Engineer: A tyrosine on a loop borders this site, next to a hydrophobic surface of strands and helix. The target is a diguanylate cyclase domain-containing protein from Clostridium botulinum.

Its sequence is: MNKQRCDISIIFIDVDYFKEYNDNYGHIEGDKVLMKIGKSIINVAKKYSGVVGRYGGDEFIVLLNKVETSELKVIAMEISKEINKLKIEREYSHISKYQTVSIGVASIIPKEEEKIEDLINYGDKALYKSRENGRDCIYVWGEDLK

The starting minibinder, 81 residues long, is: GKEEAVKALKTLKSVVSLFGKDFPELKGPDLDKLAKYDKKSVEEALKELEKYDENVKDKKKKRLIKILLVFINSVIELFDE

Modelled complex:
């Protein structure tokens, strides 16, 4: 059976309450946290030939190609798990004793009707939803927001 | 290393082709250089896109361009690892 899905997928990742981390621990420690988190994301993404970039001070973006929609939540969960394994202490956290992330996931199948703008918008909305629902969670556009 | 960078470029190429399709007015940057799979060509594509970004006023297009810039820079770093 031929697989024709050429999905383009994006994973937006925000470091939860990172301004508060910096306020309590200082920017040098915050920078070390971001480097550790970035490395964890890269290590997971490499398994899927993903491209990882840092967007802004506390956001990471993963670009994936030819990954089936059913695998996207598994990948996002793997990212969250690897970050939790870092056991970065959050002495002043309201949601966890360790540093967490919020994740929004979206994909499109390249067709004349779906545009790259739609992919970004869907990912942004999924990430927004994860933050509004208490952070430390994953939202996948289409699966979780139907 | 080069192997990792080329894998990332193949992934990025699919997004780049959609940018060209969705924004046919993007006639400045020569992003076809990304398909040459070498660091120099990727750096040239980065320079072209940065120049284009300086002239784009539309907030949505700027966000998309900034995201593409993030990924191209990440690929350049992979060549150096």
């Amino acid at each position: 059976m031929n697989k024709q899905r050429c999905d383009i997928s994006i994973i937006f990742i925000d470091v939860d309450y990172f301004k508060e981390y910096n306020d309590n621990y200082g920017h040098i420690e915050g920078d070390k946290v971001l480097m550790k988190i970035g490395k964890s994301i890269i290590n997971v993404a490499k398994k899927y030939s993903g491209v990882v970039g840092r967007y802004g001070g506390d956001e990471f973006i993963v670009l994936l190609n030819k990954v089936e929609t059913s695998e996207l939540k598994v990948i996002a969960m793997e990212i969250s798990k690897e970050i939790n394994k870092l056991k970065i202490e959050r002495e002043y956290s309201h949601i966890s004793k360790y540093q967490t992330v919020s994740i929004g996931v979206a994909s499109i199948i390249p067709k004349e009707e779906e545009k790259i703008e739609d992919l970004i918008n869907y990912g942004d909305k999924a990430l927004y939803k994860s933050r509004e629902n208490g952070r430390d969670c994953i939202y996948v556009w289409g699966e979780d927001l139907k | 290393g080069k192997e990792e960078a080329v894998k990332a470029l193949k992934t990025l190429k699919s997004v780049v082709s959609l940018f060209g399709k969705d924004f046919p007015e993007l006639k400045g940057p020569d992003l076809d250089k990304l398909a040459k799979y070498d660091k120099k060509s990727v750096e040239e594509a980065l320079k072209e896109l940065e120049k284009y970004d300086e002239n784009v006023k539309d907030k949505k297009k700027k966000r998309l361009i900034k995201i593409l810039l993030v990924f191209i820079n990440s690929v350049i770093e992979l060549f150096d690892e």

Analyst: Every structure and binding outcome here comes from computation, with nothing measured. That tyrosine is the target's Tyr55. Binder helix 4 lies against it and the nearby strands, while helix 1 covers target Ile8, Leu63 and Ile116. Each candidate faces the incumbent, the best design so far.

Engineer: Would V15F be worth keeping for binding?

Analyst: Yes, predicted binding improves, and it becomes the incumbent. On binder helix 1, Val15 touches target Ile8, Leu63 and Ile116. Phenylalanine trades Ile8 for Leu119, and the larger side chain plausibly fills this hydrophobic patch better.

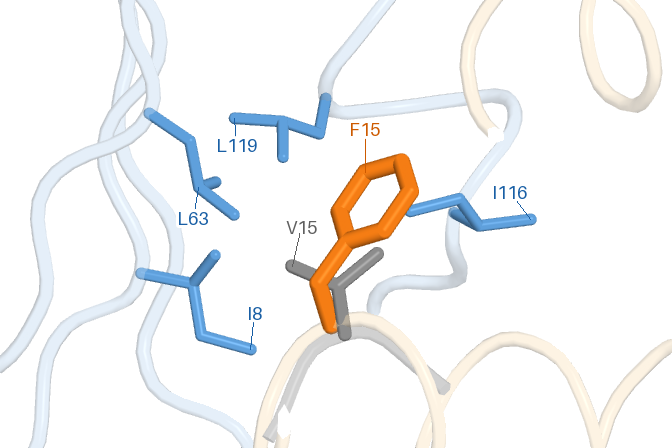
V15F beside target Ile8, Leu63, Ile116 and Leu119, with the old side chain gray, the new one orange and target residues blue. Dashes in these pictures mark polar contacts in a single prediction; the text follows the consensus of the predictions, so the two can differ.

Engineer: True or false: L64F would outperform the incumbent.

Analyst: False, it is predicted to underperform and is dropped. At this helix 4 position, both side chains meet target Ile116, Glu117 and Ile120. The contacts don't explain the decline, though a rigid ring may fit less comfortably.

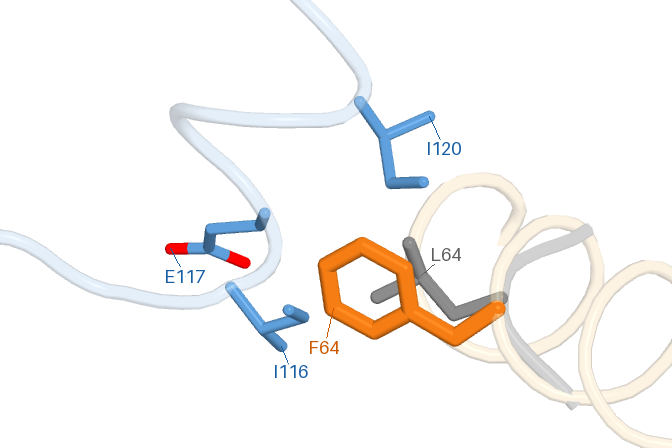
L64F beside target Ile116, Glu117 and Ile120.

Engineer: How is binding affected by R63K with F71M?

Analyst: Negatively, in the prediction, so the incumbent stays. On helix 4, Lys63 keeps arginine's salt bridge to target Asp124 but loses its hydrogen bond to Tyr55. Binder Met71 covers much the same strand surface as phenylalanine, exchanging target Val62 for Val52 and Gly53. Losing either the bond or the ring could be responsible.

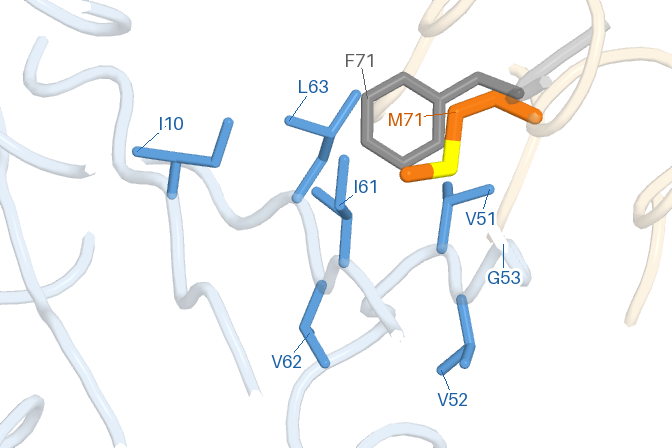
F71M among target residues including Val51, Ile61 and Leu63.

Engineer: Good or bad for binding: L12V with K21R?

Analyst: Good, as modelled, and both helix 1 swaps carry forward. Val12 rests on target Val51, whereas leucine only grazes Leu63. Binder Lys21 hardly reaches the target loop, but arginine hydrogen-bonds to its backbone at Pro110 and Glu114. Guanidinium suits backbone carbonyls, although this candidate cannot separate the swaps.

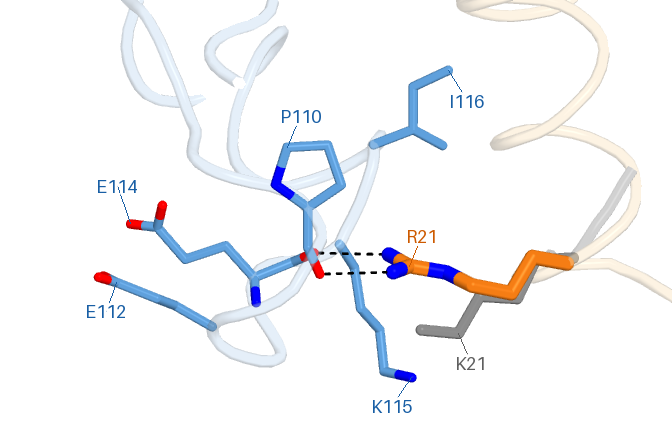
K21R beside target Pro110, Glu112 and Glu114.

Engineer: Are E25D and D30I likely to make the binder stickier?

Analyst: No, predicted binding is about the same, and neither is kept. These binder loop positions have no lasting target contact before or after. Elsewhere, binder Arg21 and Asp22 lose their bonds to target Glu114 and Ile116 without evident cost.

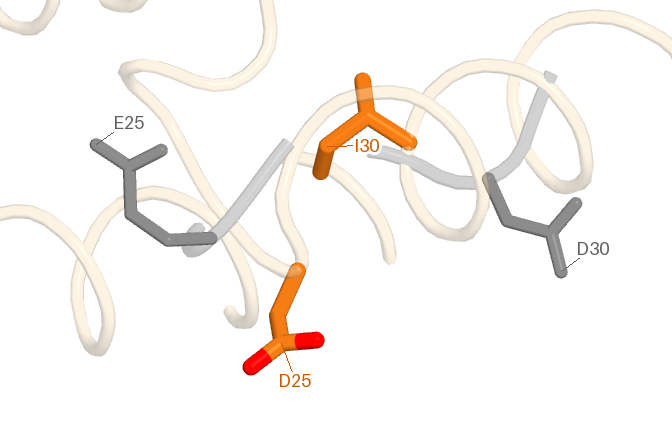
E25D and D30I, with the old binder laid onto the new pose and no target residue near enough to draw.

Engineer: If F23Y were adopted, would it be worth keeping?

Analyst: Not especially; computed binding barely changes, so Phe23 stays. From a binder loop, it touches target Ile116 and Glu117. Tyrosine keeps Ile116 and hydrogen-bonds to Glu117, perhaps merely replacing a bond to water.

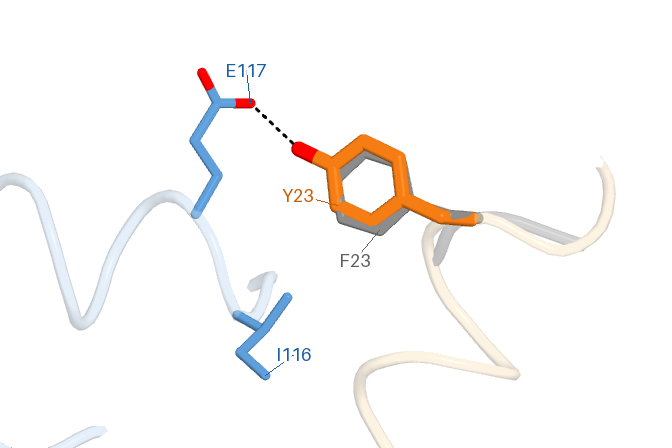
F23Y beside target Ile116 and Glu117.

Engineer: True or false: F19Y, R63H, K66R and I67E together would beat the incumbent.

Analyst: False, predicted binding is far worse, and they are discarded. No reliable pose emerges, so the new contacts are unknown. In the incumbent, Phe19 skims target Ile116, Arg63 and Lys66 engage target Tyr55, and Ile67 nestles among target Phe12, Tyr55, Ile61 and Ile120. Burying glutamate's charge there is a likely cause, but it isn't isolated.

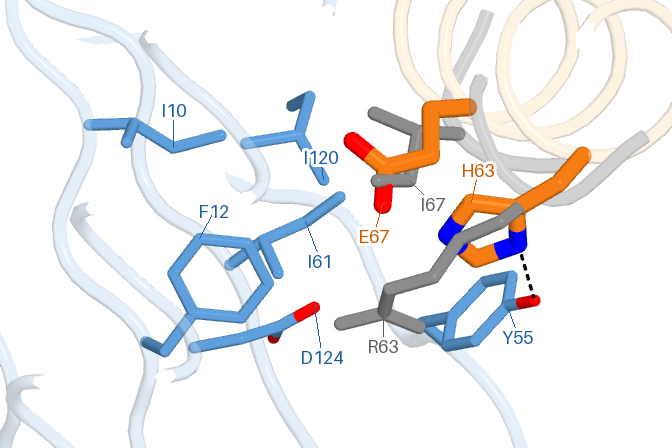
I67E and R63H with target Phe12, Tyr55, Ile61, Ile120 and Asp124.

Engineer: How do V12A, L18F, F19M and L64F affect binding?

Analyst: Very negatively, by prediction, so none survives. Binder Ala12 loses target Val51, and Met19 loses a marginal contact with target Ile116. The phenylalanines at binder positions 18 and 64 keep the leucines' partners. L64F is already unfavorable alone, and the reduced packing may add to that.

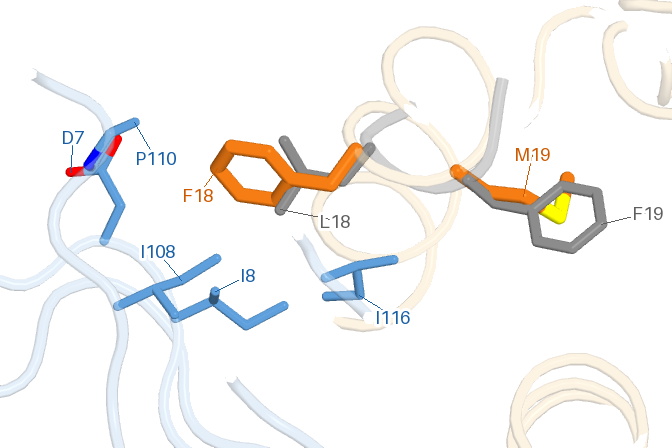
L18F and F19M near target Ile8, Ile108, Pro110 and Ile116.

Engineer: Good or bad: Y52V, R63I, L64V and V70I?

Analyst: Good for predicted binding, and this is the new incumbent. On helix 4, Ile70 meets target Gly53, Arg54, Tyr55 and Ile61 as valine does, possibly more snugly. Binder Val64 keeps target Ile116 and trades Ile120 for Glu117. Binder Ile63 gives up arginine's hydrogen bond and salt bridge, so those look dispensable here. Position 52, on helix 3, stays off the interface. No single swap can take the credit.

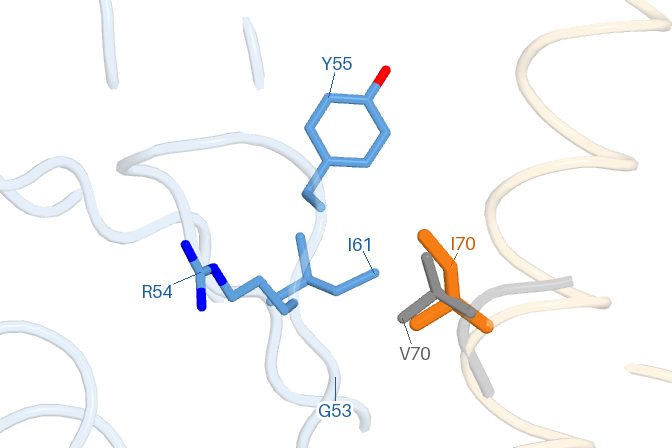
V70I beside target Gly53, Arg54, Tyr55 and Ile61.

Engineer: Is L18E with I70L likely to make it stickier?

Analyst: No, it is expected to be far less sticky and is rejected. Binder Leu18 lies on target Ile8, Ile108, Pro110 and Ile116. Glutamate gains a salt bridge to target Arg5 but brings charge onto that nonpolar patch, and binder Arg21 loses its backbone bonds. Meanwhile binder Leu70 lets go of target Ile61. Either swap could do the harm.

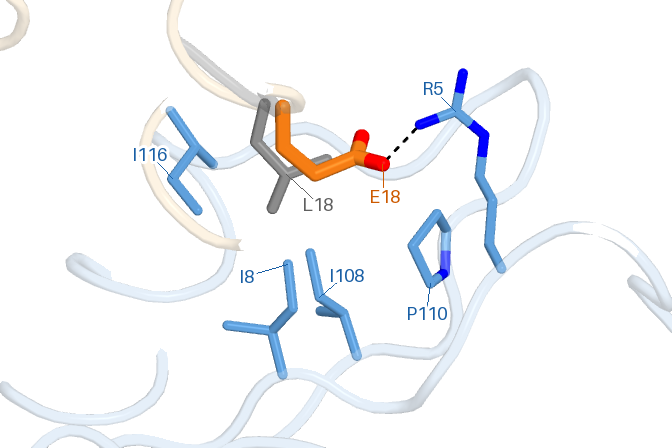
L18E among target Arg5, Ile8, Ile108, Pro110 and Ile116.

Engineer: Would T11I, F19W, F23L and I67M be worth adopting?

Analyst: No, modelled binding declines sharply, and the incumbent stands. Binder Thr11 hydrogen-bonds to the backbone of target Ser49, which an isoleucine side chain cannot do. The other swaps alter residues facing target Ile116 and the patch around Ile61. Without a trustworthy pose, the cause stays unresolved.

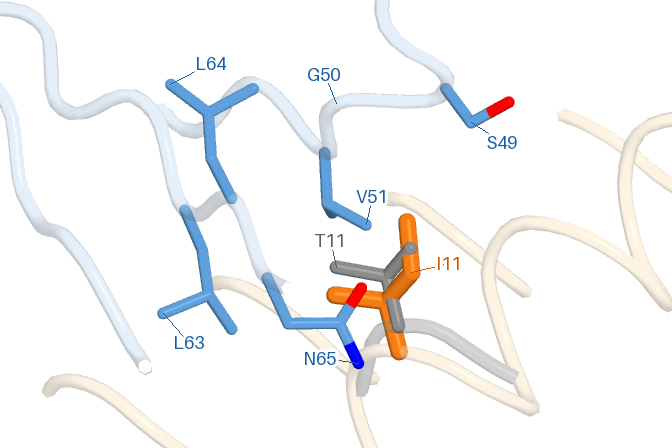
T11I near target Ser49, Val51, Leu63 and Asn65.

Engineer: True or false: R21V would outperform the incumbent.

Analyst: False, it falls far behind in predicted binding, so arginine stays. Valine makes no steady contact, forfeiting the backbone bonds to target Pro110 and Glu114. As a lone swap, it suggests that reaching this loop with a long hydrogen-bond donor matters.

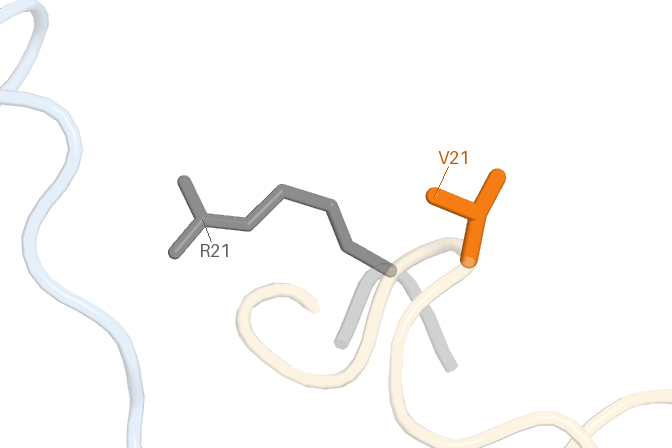
R21V, with the old binder overlaid on the new pose and no target residue close enough to show.

Engineer: How does F23Y affect binding in the present incumbent?

Analyst: It doesn't, really, according to the prediction, and it is left out again. Tyrosine preserves the ring's packing against target Ile116 and Glu117 and adds a hydrogen bond to Glu117, which apparently buys little.

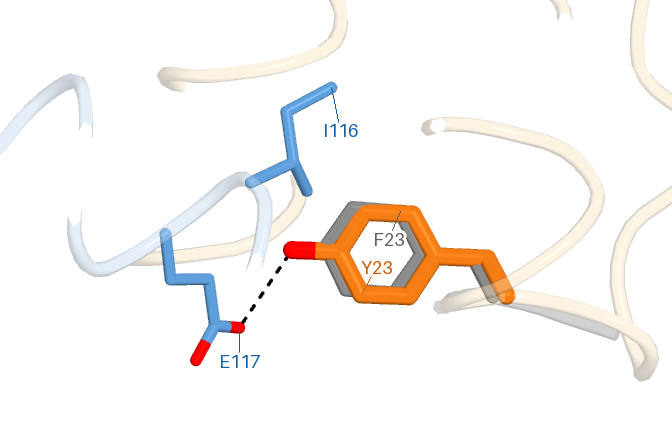
F23Y next to target Ile116 and Glu117.

Engineer: Good or bad for binding: S14A?

Analyst: Neither, as computed, so Ser14 remains. On helix 1, serine and alanine both touch target Ile8 and Asn65, suggesting that the hydroxyl contributes little.

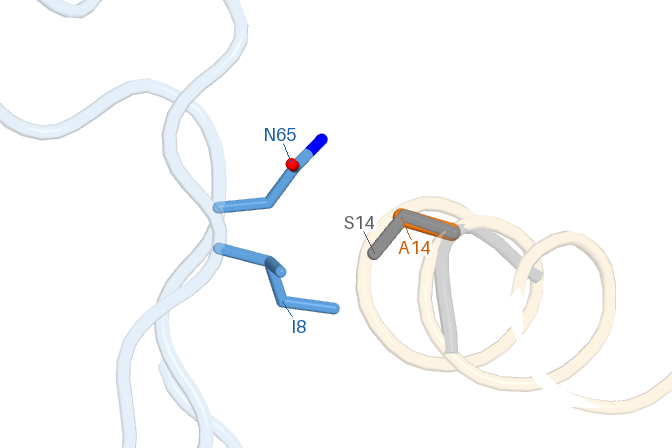
S14A beside target Ile8 and Asn65.

Engineer: Is S14A combined with F15L likely to be stickier?

Analyst: No, expected binding is essentially unchanged, and the pair isn't kept. Alanine again retains serine's partners. Binder Leu15 holds target Leu63 and Ile116 but loses phenylalanine's reach to Ile120. Given the earlier gain over valine, hydrophobic size seems to matter more here than aromaticity.

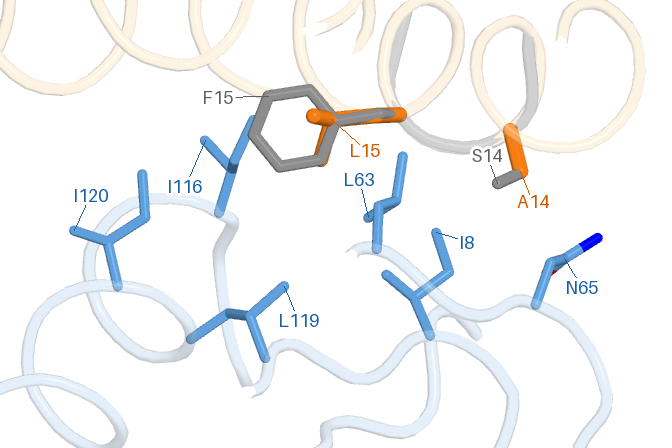
F15L and S14A with target Ile8, Leu63, Asn65, Ile116 and Ile120.

Engineer: If I70W were adopted, would it be worth keeping?

Analyst: No, predicted binding drops steeply, so Ile70 stays. Tryptophan touches target Arg54 and bonds to its backbone, but abandons Gly53, Tyr55 and Ile61. The indole is probably too large to settle where isoleucine does.

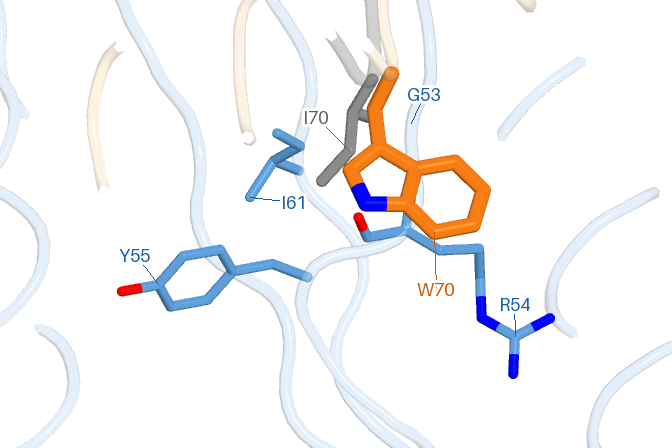
I70W beside target Gly53, Arg54, Tyr55 and Ile61.

Engineer: True or false: V12F, F19I, I67E and F71L together would beat the incumbent.

Analyst: False, the candidate is predicted to do far worse and is set aside. It has no dependable pose. The swaps replace binder Val12 on target Val51, the lightly engaged Phe19, and binder Ile67 and Phe71 around target Ile61. Glutamate in a hydrophobic site is again suspect, though the other swaps may share the blame.

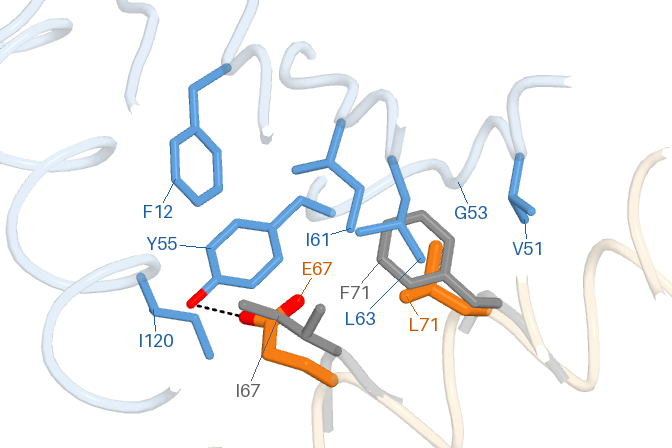
F71L and I67E among target Val51, Tyr55, Ile61, Leu63 and Ile120.

Engineer: Which design comes out best overall?

Analyst: The one carrying L12V, V15F, K21R, Y52V, R63I, L64V and V70I. It is predicted to bind far better than the start, with a confidently modelled interface.

Its sequence is: GKEEAVKALKTVKSFVSLFGRDFPELKGPDLDKLAKYDKKSVEEALKELEKVDENVKDKKKKIVIKILLIFINSVIELFDE

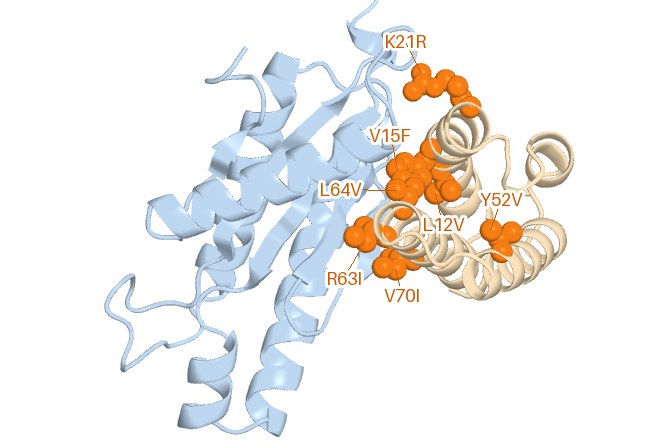
The whole final complex, with the target pale blue, the binder pale orange and side chains that differ from the start as orange spheres.

Engineer: What does this target want from a binder?

Analyst: The predictions favor two helices presenting a fitted hydrophobic face, edged by hydrogen bonds to the target's backbone. On helix 1, that means phenylalanine or leucine at 15 against target Leu63 and Ile116, with binder Leu18 over target Ile8 and Pro110. On helix 4, Ile67, Ile70 and Phe71 cover the target's Tyr55 and neighboring strands, with a modest aliphatic residue at binder position 64. Among the binder's polar residues, Arg21 has the clearest support, while Thr11, Asp22, Lys66 and Ser74 also bond to backbone. Binder position 14 tolerates alanine, and 23 tolerates tyrosine.

The predictions disfavor phenylalanine at binder position 64, tryptophan at 70 and valine at 21. Glutamate at 18 or 67 also looks risky, though that evidence comes only from combined swaps. An added hydrogen bond or salt bridge is not expected to pay when it costs hydrophobic fit.